Design review of a minibinder against a bacterial EVE domain-containing protein

Target sequence: MNYWLMKSEPQTYSISDLDRDRTTIWDGVRNYQARNYLRQMQVGDLAFFYHSNATPPGIVGLMRVVTPEVIDPTQFDSSSPYYDPKSDSHSPRWYTVKVEFVKVFPRFISLPTLKQKFSPEELGVVKQGNRLSVMPVTEAIAQRILALAQ

Starting binder sequence: SEEVRRKRARTIDMIDEARRVLNALQSDSQEAKKAEVQLKNLMDNAEDTDDPEELDDVYDHAAILLAQVRAMQ

The two are predicted to dock like this:
């Protein structure tokens, strides 16, 4: 079992939306490195739900990978901002996962708190200039985040 | 490598041109908003990858978008 951190703008898809839906396909990832991380995920992996573009941004809860290697359907939809004209159904370029809601944390962990508690080498989300919306978290760091969330 | 550096530079130049054309339109249309998201994603990839095939893919997509945003003028 591995730990991840995954960013979503709450105006687009919040942890409350995931709670309502129970599961969702994590669509719309178009960074190659983030996609490669998505392709490494396995059933049962846990991911911190991070609200980006918020005041303040931060970790709000936890979700679990329930289906790996899902073809992202938005790549084929010409009306989507995530459309990729080079993708086709026989050779999809974008893969993602389906996740399920686990919990909203009792304590919100703001980005300023994360910057105070973790170095950029420990936690990628605090690294200046890191544009990744999907990144790995080591088990040791994940346990520290979980403790902060209590 | 010099190949990756050249591919990145030409790709960034094309994305920057498409962004300049798009910004000059001052459009709030759904097509303009979609192009803005796509160009941001392409720029992020152009800066983040060292794979020459991925850079070529970003370049090709950026060229399509540049043509599209020019057609919005």
């Amino acid at each position: 079992m591995n730990y991840w951190l995954m960013k979503s703008e709450p105006q687009t898809y919040s942890i409350s939306d995931l709670d309502r839906d129970r599961t969702t396909i994590w669509d719309g990832v178009r960074n190659y490195q983030a996609r490669n991380y998505l392709r490494q995920m396995q059933v049962g992996d846990l991911a911190f739900f991070y609200h980006s573009n918020a005041t303040p941004p931060g970790i709000v809860g936890l979700m679990r990978v329930v289906t790996p290697e899902v073809i992202d359907p938005t790549q084929f939809d010409s009306s989507s901002p995530y459309y990729d004209p080079k993708s086709d159904s026989h050779s999809p370029r974008w893969y993602t996962v389906k996740v399920e809601f686990v919990k909203v944390f009792p304590r919100f962990i703001s980005l300023p708190t994360l910057k105070q508690k973790f170095s950029p080498e420990e936690l990628g989300v605090v690294k200046q200039g890191n544009r990744l919306s999907v990144m790995p978290v080591t088990e040791a760091i994940a346990q520290r985040i979980l403790a902060l969330a209590q | 490598s010099e190949e990756v550096r050249r591919k990145r530079a030409r790709t960034i130049d094309m994305i920057d041109e498409a962004r300049r054309v798009l910004n000059a339109l001052q459009s709030d249309s759904q097509e303009a908003k979609k192009a803005e998201v796509q160009l941001k994603n392409l720029m992020d990839n152009a800066e983040d990858t060292d794979d020459p095939e991925e850079l070529d893919d970003v370049y090709d997509h950026a060229a399509i978008l540049l043509a599209q945003v020019r057609a919005m003028q």

Every structure and every effect on binding described here is computed, not measured.

The first step, V37Y in the binder's second helix, is a predicted loss. Valine rests against target P81, and tyrosine keeps that contact while reaching Y82. Binder Q38 also gains a hydrogen bond to the P81 backbone, but binder K34 leaves target S80 and binder N41 leaves target R30. The ring may cost its neighbors more than it adds. The starting design remains the current lead.

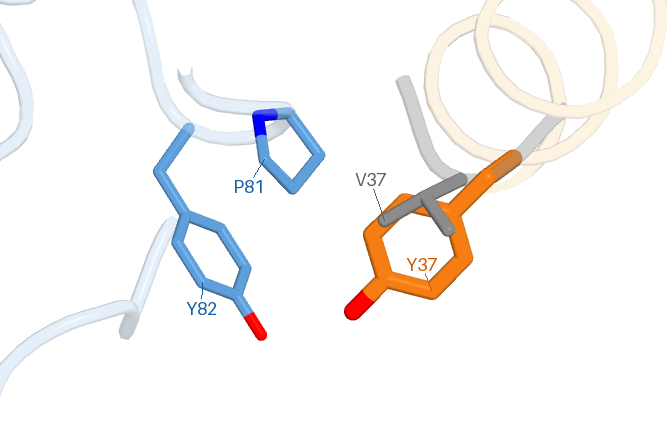
V37Y beside target P81 and Y82, with the old side chain gray, the new one orange and target residues blue. These views use one predicted model apiece and draw its polar contacts as dashes; the text counts only contacts that most of the models share.

K34I/E54Q comes out ahead in the prediction. In the second helix, isoleucine gives up the lysine's hydrogen bond to the target S78 backbone and its contact with S80, keeping only P81, whose nonpolar ring suits it. In the third helix, glutamine stays against target Y32 but loses the salt bridge to R35. Fewer polar contacts hardly explain a gain, and this step cannot divide the credit. Both swaps enter the current lead.

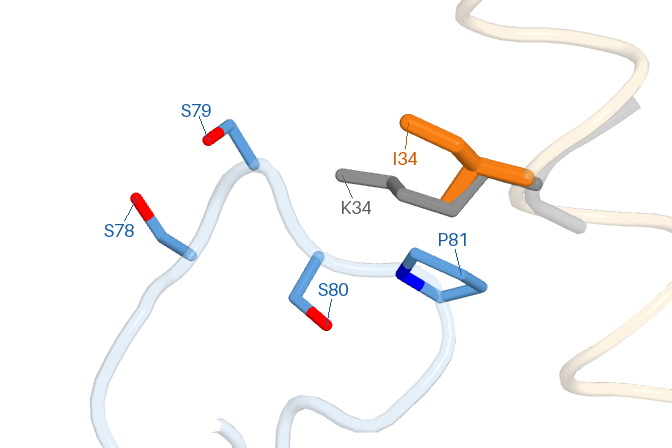
K34I beside target S78, S79, S80 and P81.

With V37P/D57V, the prediction shows a large loss. The variant cannot be placed reliably on the target, so its contacts are unknown. In the current lead, binder V37 touches target P81, while D57, in the third helix, forms salt bridges with target K86 and R93. Proline tends to disrupt a helix and valine cannot pair with positive charges, so either swap could be responsible. Neither is kept.

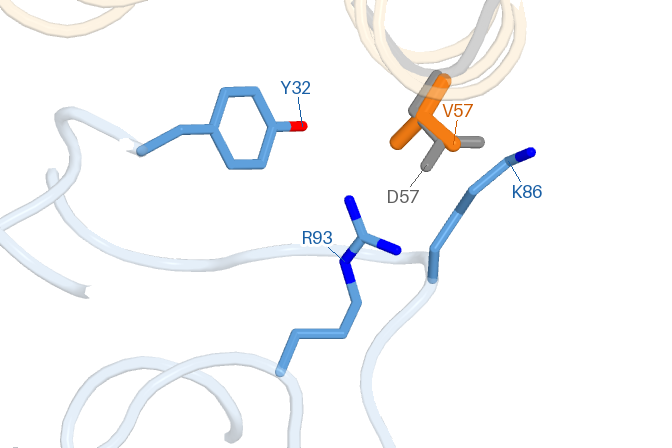
D57V laid onto the earlier design's pose, near target Y32, K86 and R93.

Q38S/N41S, which shortens two side chains in the second helix, underperforms in silico. Position 38 trades its packing against target P81 for a hydrogen bond to that residue's backbone, and position 41 now only grazes target R30. Serine may be too short to fill this part of the interface, though the two effects cannot be separated. The current lead stands.

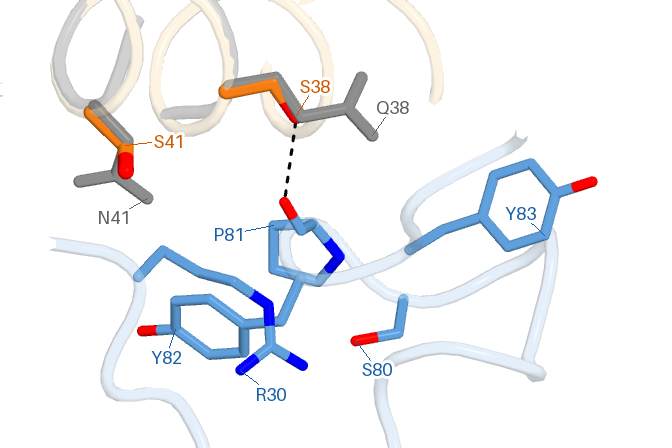
Q38S/N41S with target R30, S80, P81, Y82 and Y83.

The next step, N45Q in the same helix, is computed to be unfavorable. Asparagine hydrogen-bonds to the target backbone at both R30 and Y32. Glutamine lies against both residues but keeps only the bond to R30. In this arrangement, the extra methylene probably carries the amide past the spot where it can serve both partners. The swap is set aside.

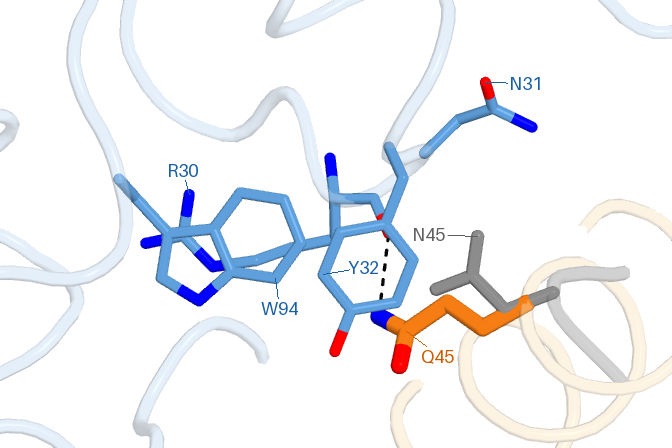
N45Q with target R30, N31, Y32 and W94.

V37R is a predicted gain. Where valine sat against target P81, arginine only brushes S79 and P81, and the larger changes are nearby. Binder Q38 gains hydrogen bonds to the target backbone at S78 and S80, and binder N41 moves from target R30 to Y82. Meanwhile binder I34 leaves P81, and binder N45 loses its bond to the R30 backbone. The benefit looks indirect: a flexible, solvent-friendly side chain may let the helix settle along the target's S78 to Y82 loop in a way that valine and tyrosine do not. R37 joins the current lead.

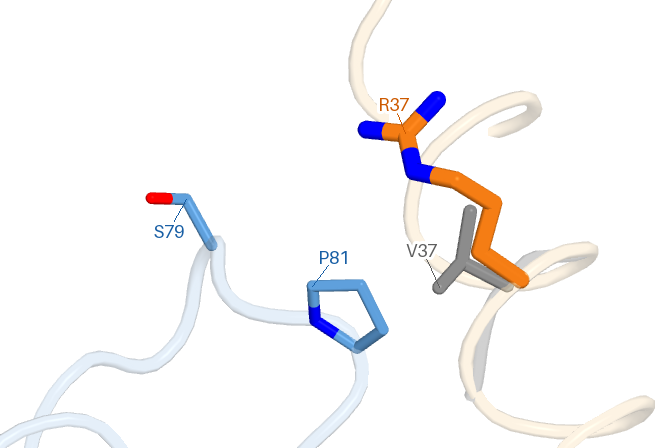
V37R near target S79 and P81, with the old binder laid onto the new pose.

I34S is predicted to be very harmful. Isoleucine now lies against target S79, whereas serine hydrogen-bonds to the S80 backbone and the binder shifts. Binder Q38 loses its bonds to S78 and S80 along with its contact with P81. New contacts from binder R37, N41 and D44, to target Y82, R30 and R131 respectively, do not compensate. The bulk of isoleucine may help hold Q38 in register, and I34 stays.

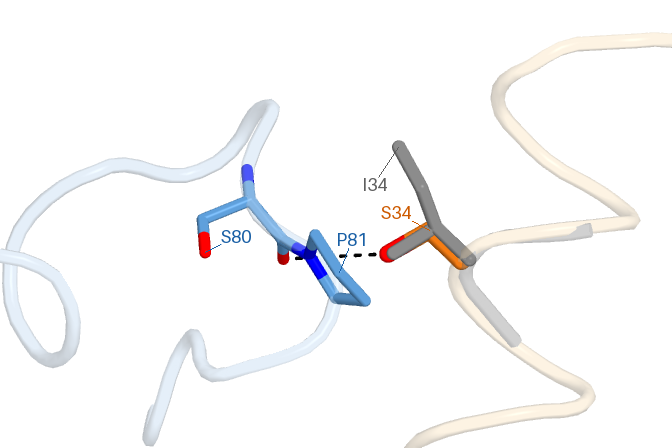
I34S near target S80 and P81, with the old binder laid onto the new pose.

N41A likewise falls far behind in the prediction. Asparagine hydrogen-bonds to the target P81 backbone and nestles against P81 and Y82, while alanine makes no lasting contact. The binder moves, bringing its I34 and Q38 toward P81, but Q38 loses its bond to target S78 and the backbone of binder D48 loses its bond to target N31. N41 appears to anchor the helix through both its size and its amide, and it is retained.

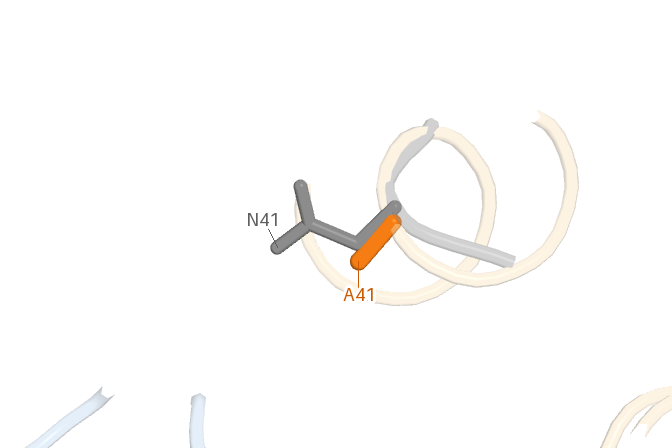
N41A, with the old binder laid onto the new pose and no target residue close enough to draw.

Q54E, which restores the starting residue, brings a large predicted loss. In the current lead, glutamine hydrogen-bonds to the target backbone at R30 and Y32. Glutamate still lies against Y32 and bonds to its backbone, but loses R30. The two are nearly the same shape, so the likely difference is that an amide can donate a hydrogen bond as well as accept one, while a carboxylate only accepts. This isolates the value of Q54 in the present background, and it stays.

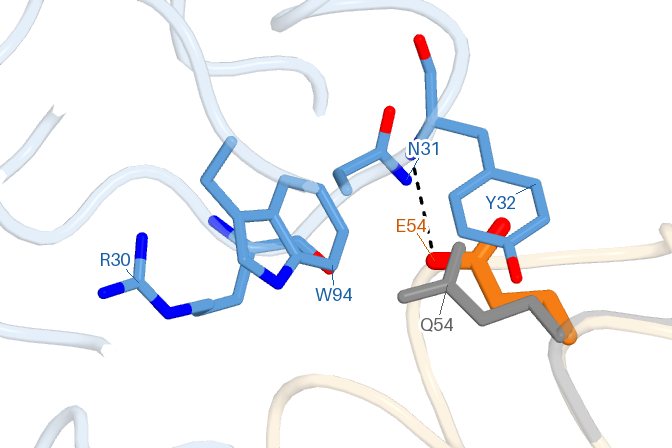
Q54E with target R30, N31, Y32 and W94.

T49H, in the loop between the second and third helices, is computed to be strongly unfavorable. Threonine hardly meets target N31. Histidine presses against it, and the neighboring binder D48 loses its backbone hydrogen bond to N31. The larger ring plausibly pries this close approach apart, so the current lead keeps threonine.

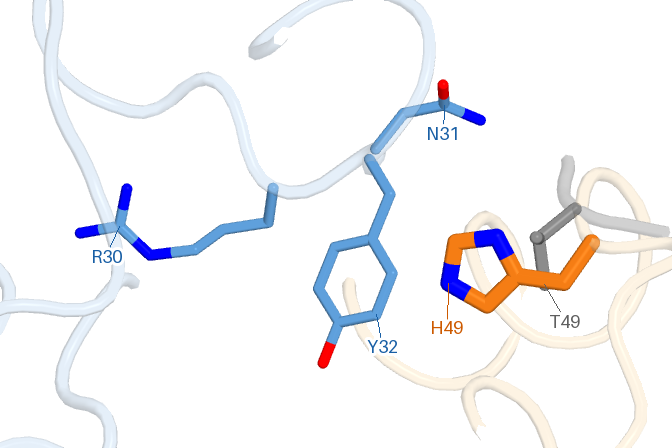
T49H with target R30, N31 and Y32.

In the third helix, H61N underperforms by a wide margin in silico. Histidine rests on target P85, and asparagine keeps that contact, touches K86 and hydrogen-bonds to D84. Farther away, binder R37 and D44 gain salt bridges to target E9 and R131. However, the binder loses its Q38 bond to target S78, its N41 contact with Y82 and its D48 backbone bond to N31. The smaller polar residue may draw the binder away from more valuable contacts, and it is dropped.

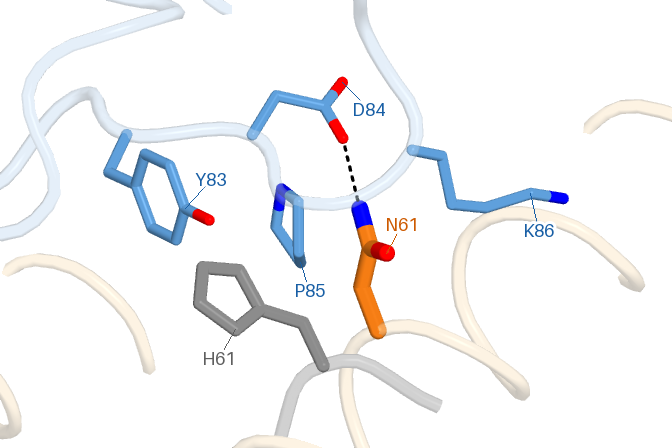
H61N with target Y83, D84, P85 and K86.

N45Q, now made in a design that carries R37, outperforms the current lead in silico. Asparagine has become marginal here, just skimming target R30, and the longer glutamine makes firm contact with it. When this swap was tried earlier, it sacrificed a hydrogen bond to the target backbone. Now there is no such bond to lose, which probably explains the reversal. Q45 is carried forward.

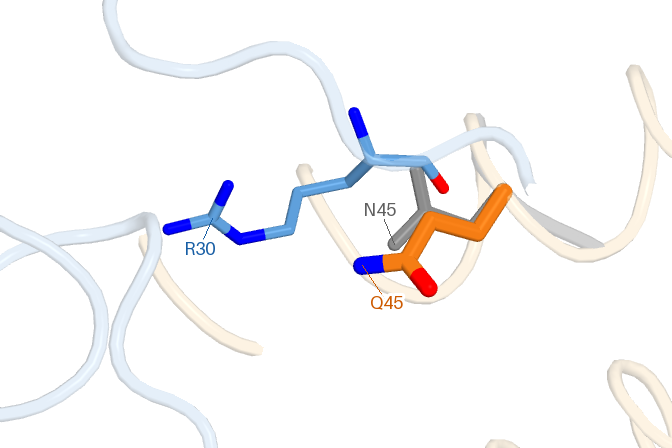
N45Q beside target R30.

T49S is predicted to be harmless, with no clear advantage. Serine, like threonine, makes only glancing contact with target N31, and a new salt bridge from binder E47 to target R131 brings no evident benefit. Set beside the histidine result, this suggests that position 49 mainly needs to stay small. The current lead is unchanged.

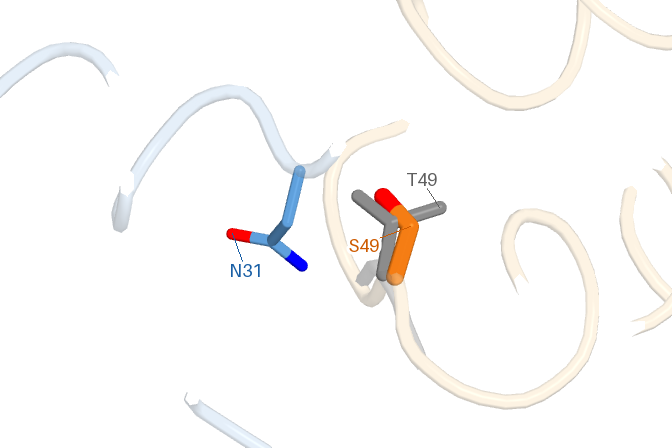
T49S beside target N31.

For R37Y/N41E, the predicted loss is large. No dependable bound arrangement emerges, so only the old contacts can be described: binder R37 against target P81, and binder N41 against P81 and Y82. Tyrosine at 37 was already unfavorable in the starting design, and glutamate at 41 puts a charge beside proline and tyrosine rings. Either could contribute, and both are discarded.

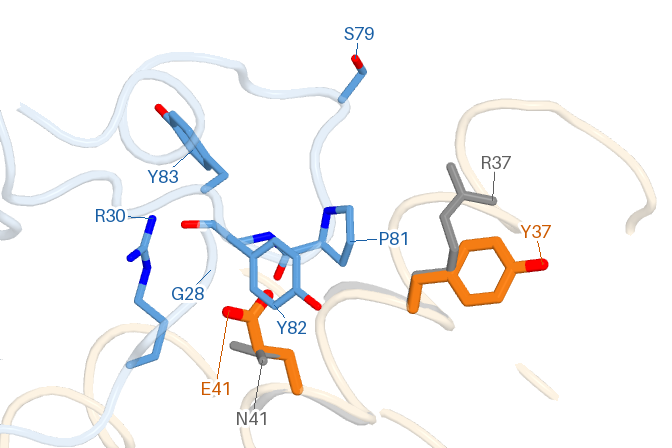
R37Y/N41E laid onto the earlier design's pose, near target R30, S79, P81, Y82 and Y83.

Q54L is predicted to be severely harmful. Leucine fits against target Y32 and W94 but cannot make glutamine's hydrogen bonds to the R30 and Y32 backbone, and binder D57 also loses its bond to Y32. Added contacts from binder N41, D60 and H61 do not make up the difference. Despite its aromatic surroundings, this site seems to need an amide, as the glutamate result also suggests. Q54 remains.

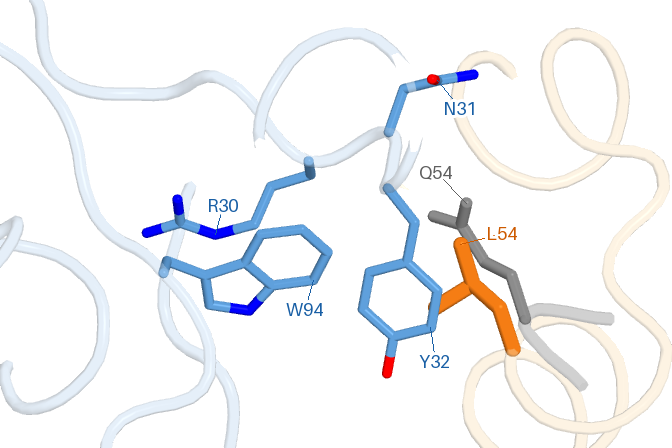
Q54L with target R30, N31, Y32 and W94.

Q45E/D48E, toward the end of the second helix, comes out behind in the prediction. The glutamates keep the existing contacts, 45 with target R30 and 48 with target R131, but neither forms a salt bridge with its arginine. Binder N41 gains a bond to the target P81 backbone, while position 48 loses its backbone bond to target N31. That loss may matter, although neither swap can be blamed alone. The current lead keeps Q45 and D48.

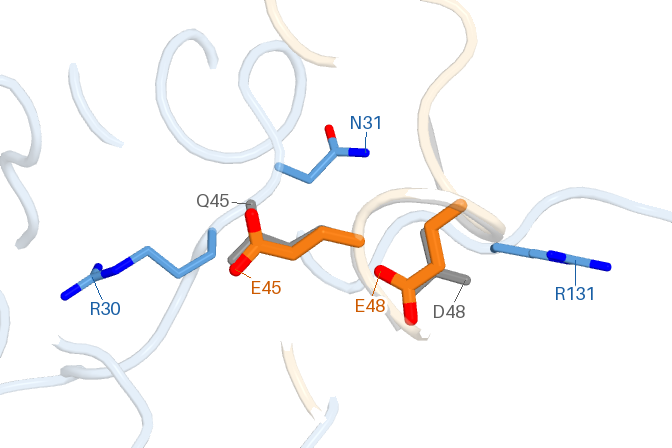
Q45E/D48E with target R30, N31 and R131.

E53M/H61L, both in the third helix, leaves the prediction essentially level. Methionine is as peripheral to target Y32 as glutamate was. Leucine extends the contact at target P85 to D84 and K86, while binder Q38, N41 and D57 lose packing against target Y83, P81 and K86, respectively. These changes may cancel out. Leucine appears tolerable at 61, at least alongside M53, but the pair is not adopted.

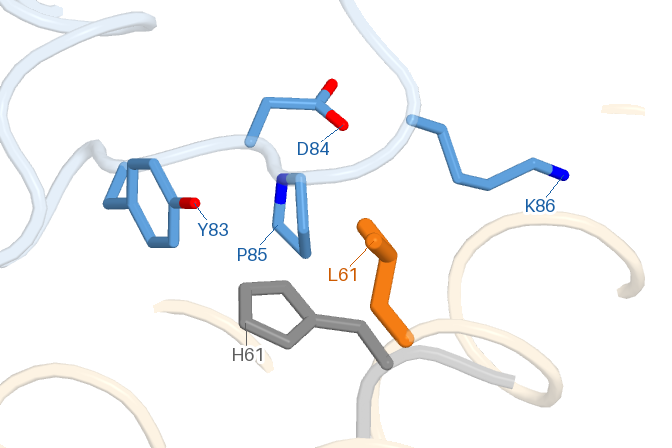
H61L with target Y83, D84, P85 and K86.

The best design overall is therefore the current lead, K34I/V37R/N45Q/E54Q. It comes out far ahead of the start in the prediction, and its interface is modelled with confidence.

Final binder sequence: SEEVRRKRARTIDMIDEARRVLNALQSDSQEAKIAERQLKNLMDQAEDTDDPEQLDDVYDHAAILLAQVRAMQ

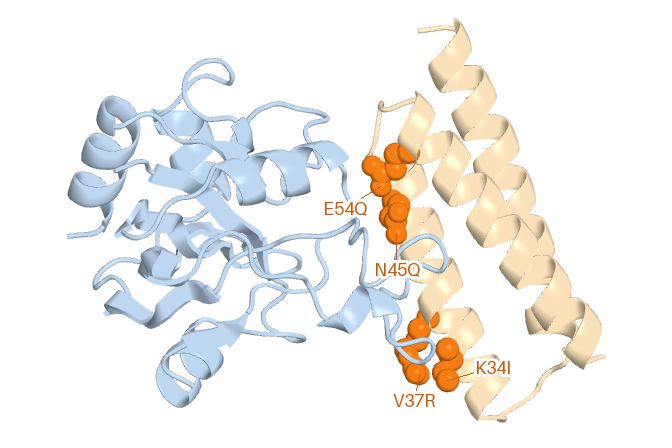
The final complex, with the target pale blue, the binder pale orange and the side chains that differ from the start shown as orange spheres.

For this target, the predictions favor binder amides that hydrogen-bond to exposed loop backbone. The clearest case is Q54, at target R30 and Y32, where neither an acid nor a hydrophobe substitutes. Along the target's S78 to Y83 loop, they favor Q38 bonding to S78 and S80 and N41 filling the space by P81 and Y82, supported by a bulky isoleucine at 34 and a flexible arginine at 37. Binder position 45 prefers glutamine against target R30 in this arrangement, although asparagine does better before R37 is introduced.

The predictions also favor keeping the binder's D48 backbone close to target N31, with a small threonine or serine at 49. On the third helix, binder H61 and I64 cover target P85, with leucine a plausible alternative at 61. Acidic binder D57 pairs with target K86 and R93, and D60 with K86, though neither was tested alone. The swaps to avoid are small residues at 34 or 41, tyrosine at 37, histidine at 49 and asparagine at 61, along with the pairs V37P/D57V, Q38S/N41S, R37Y/N41E and Q45E/D48E. An added contact or salt bridge is seldom enough for a predicted gain when it displaces the hydrogen bonds at target S78, R30, N31 or Y32.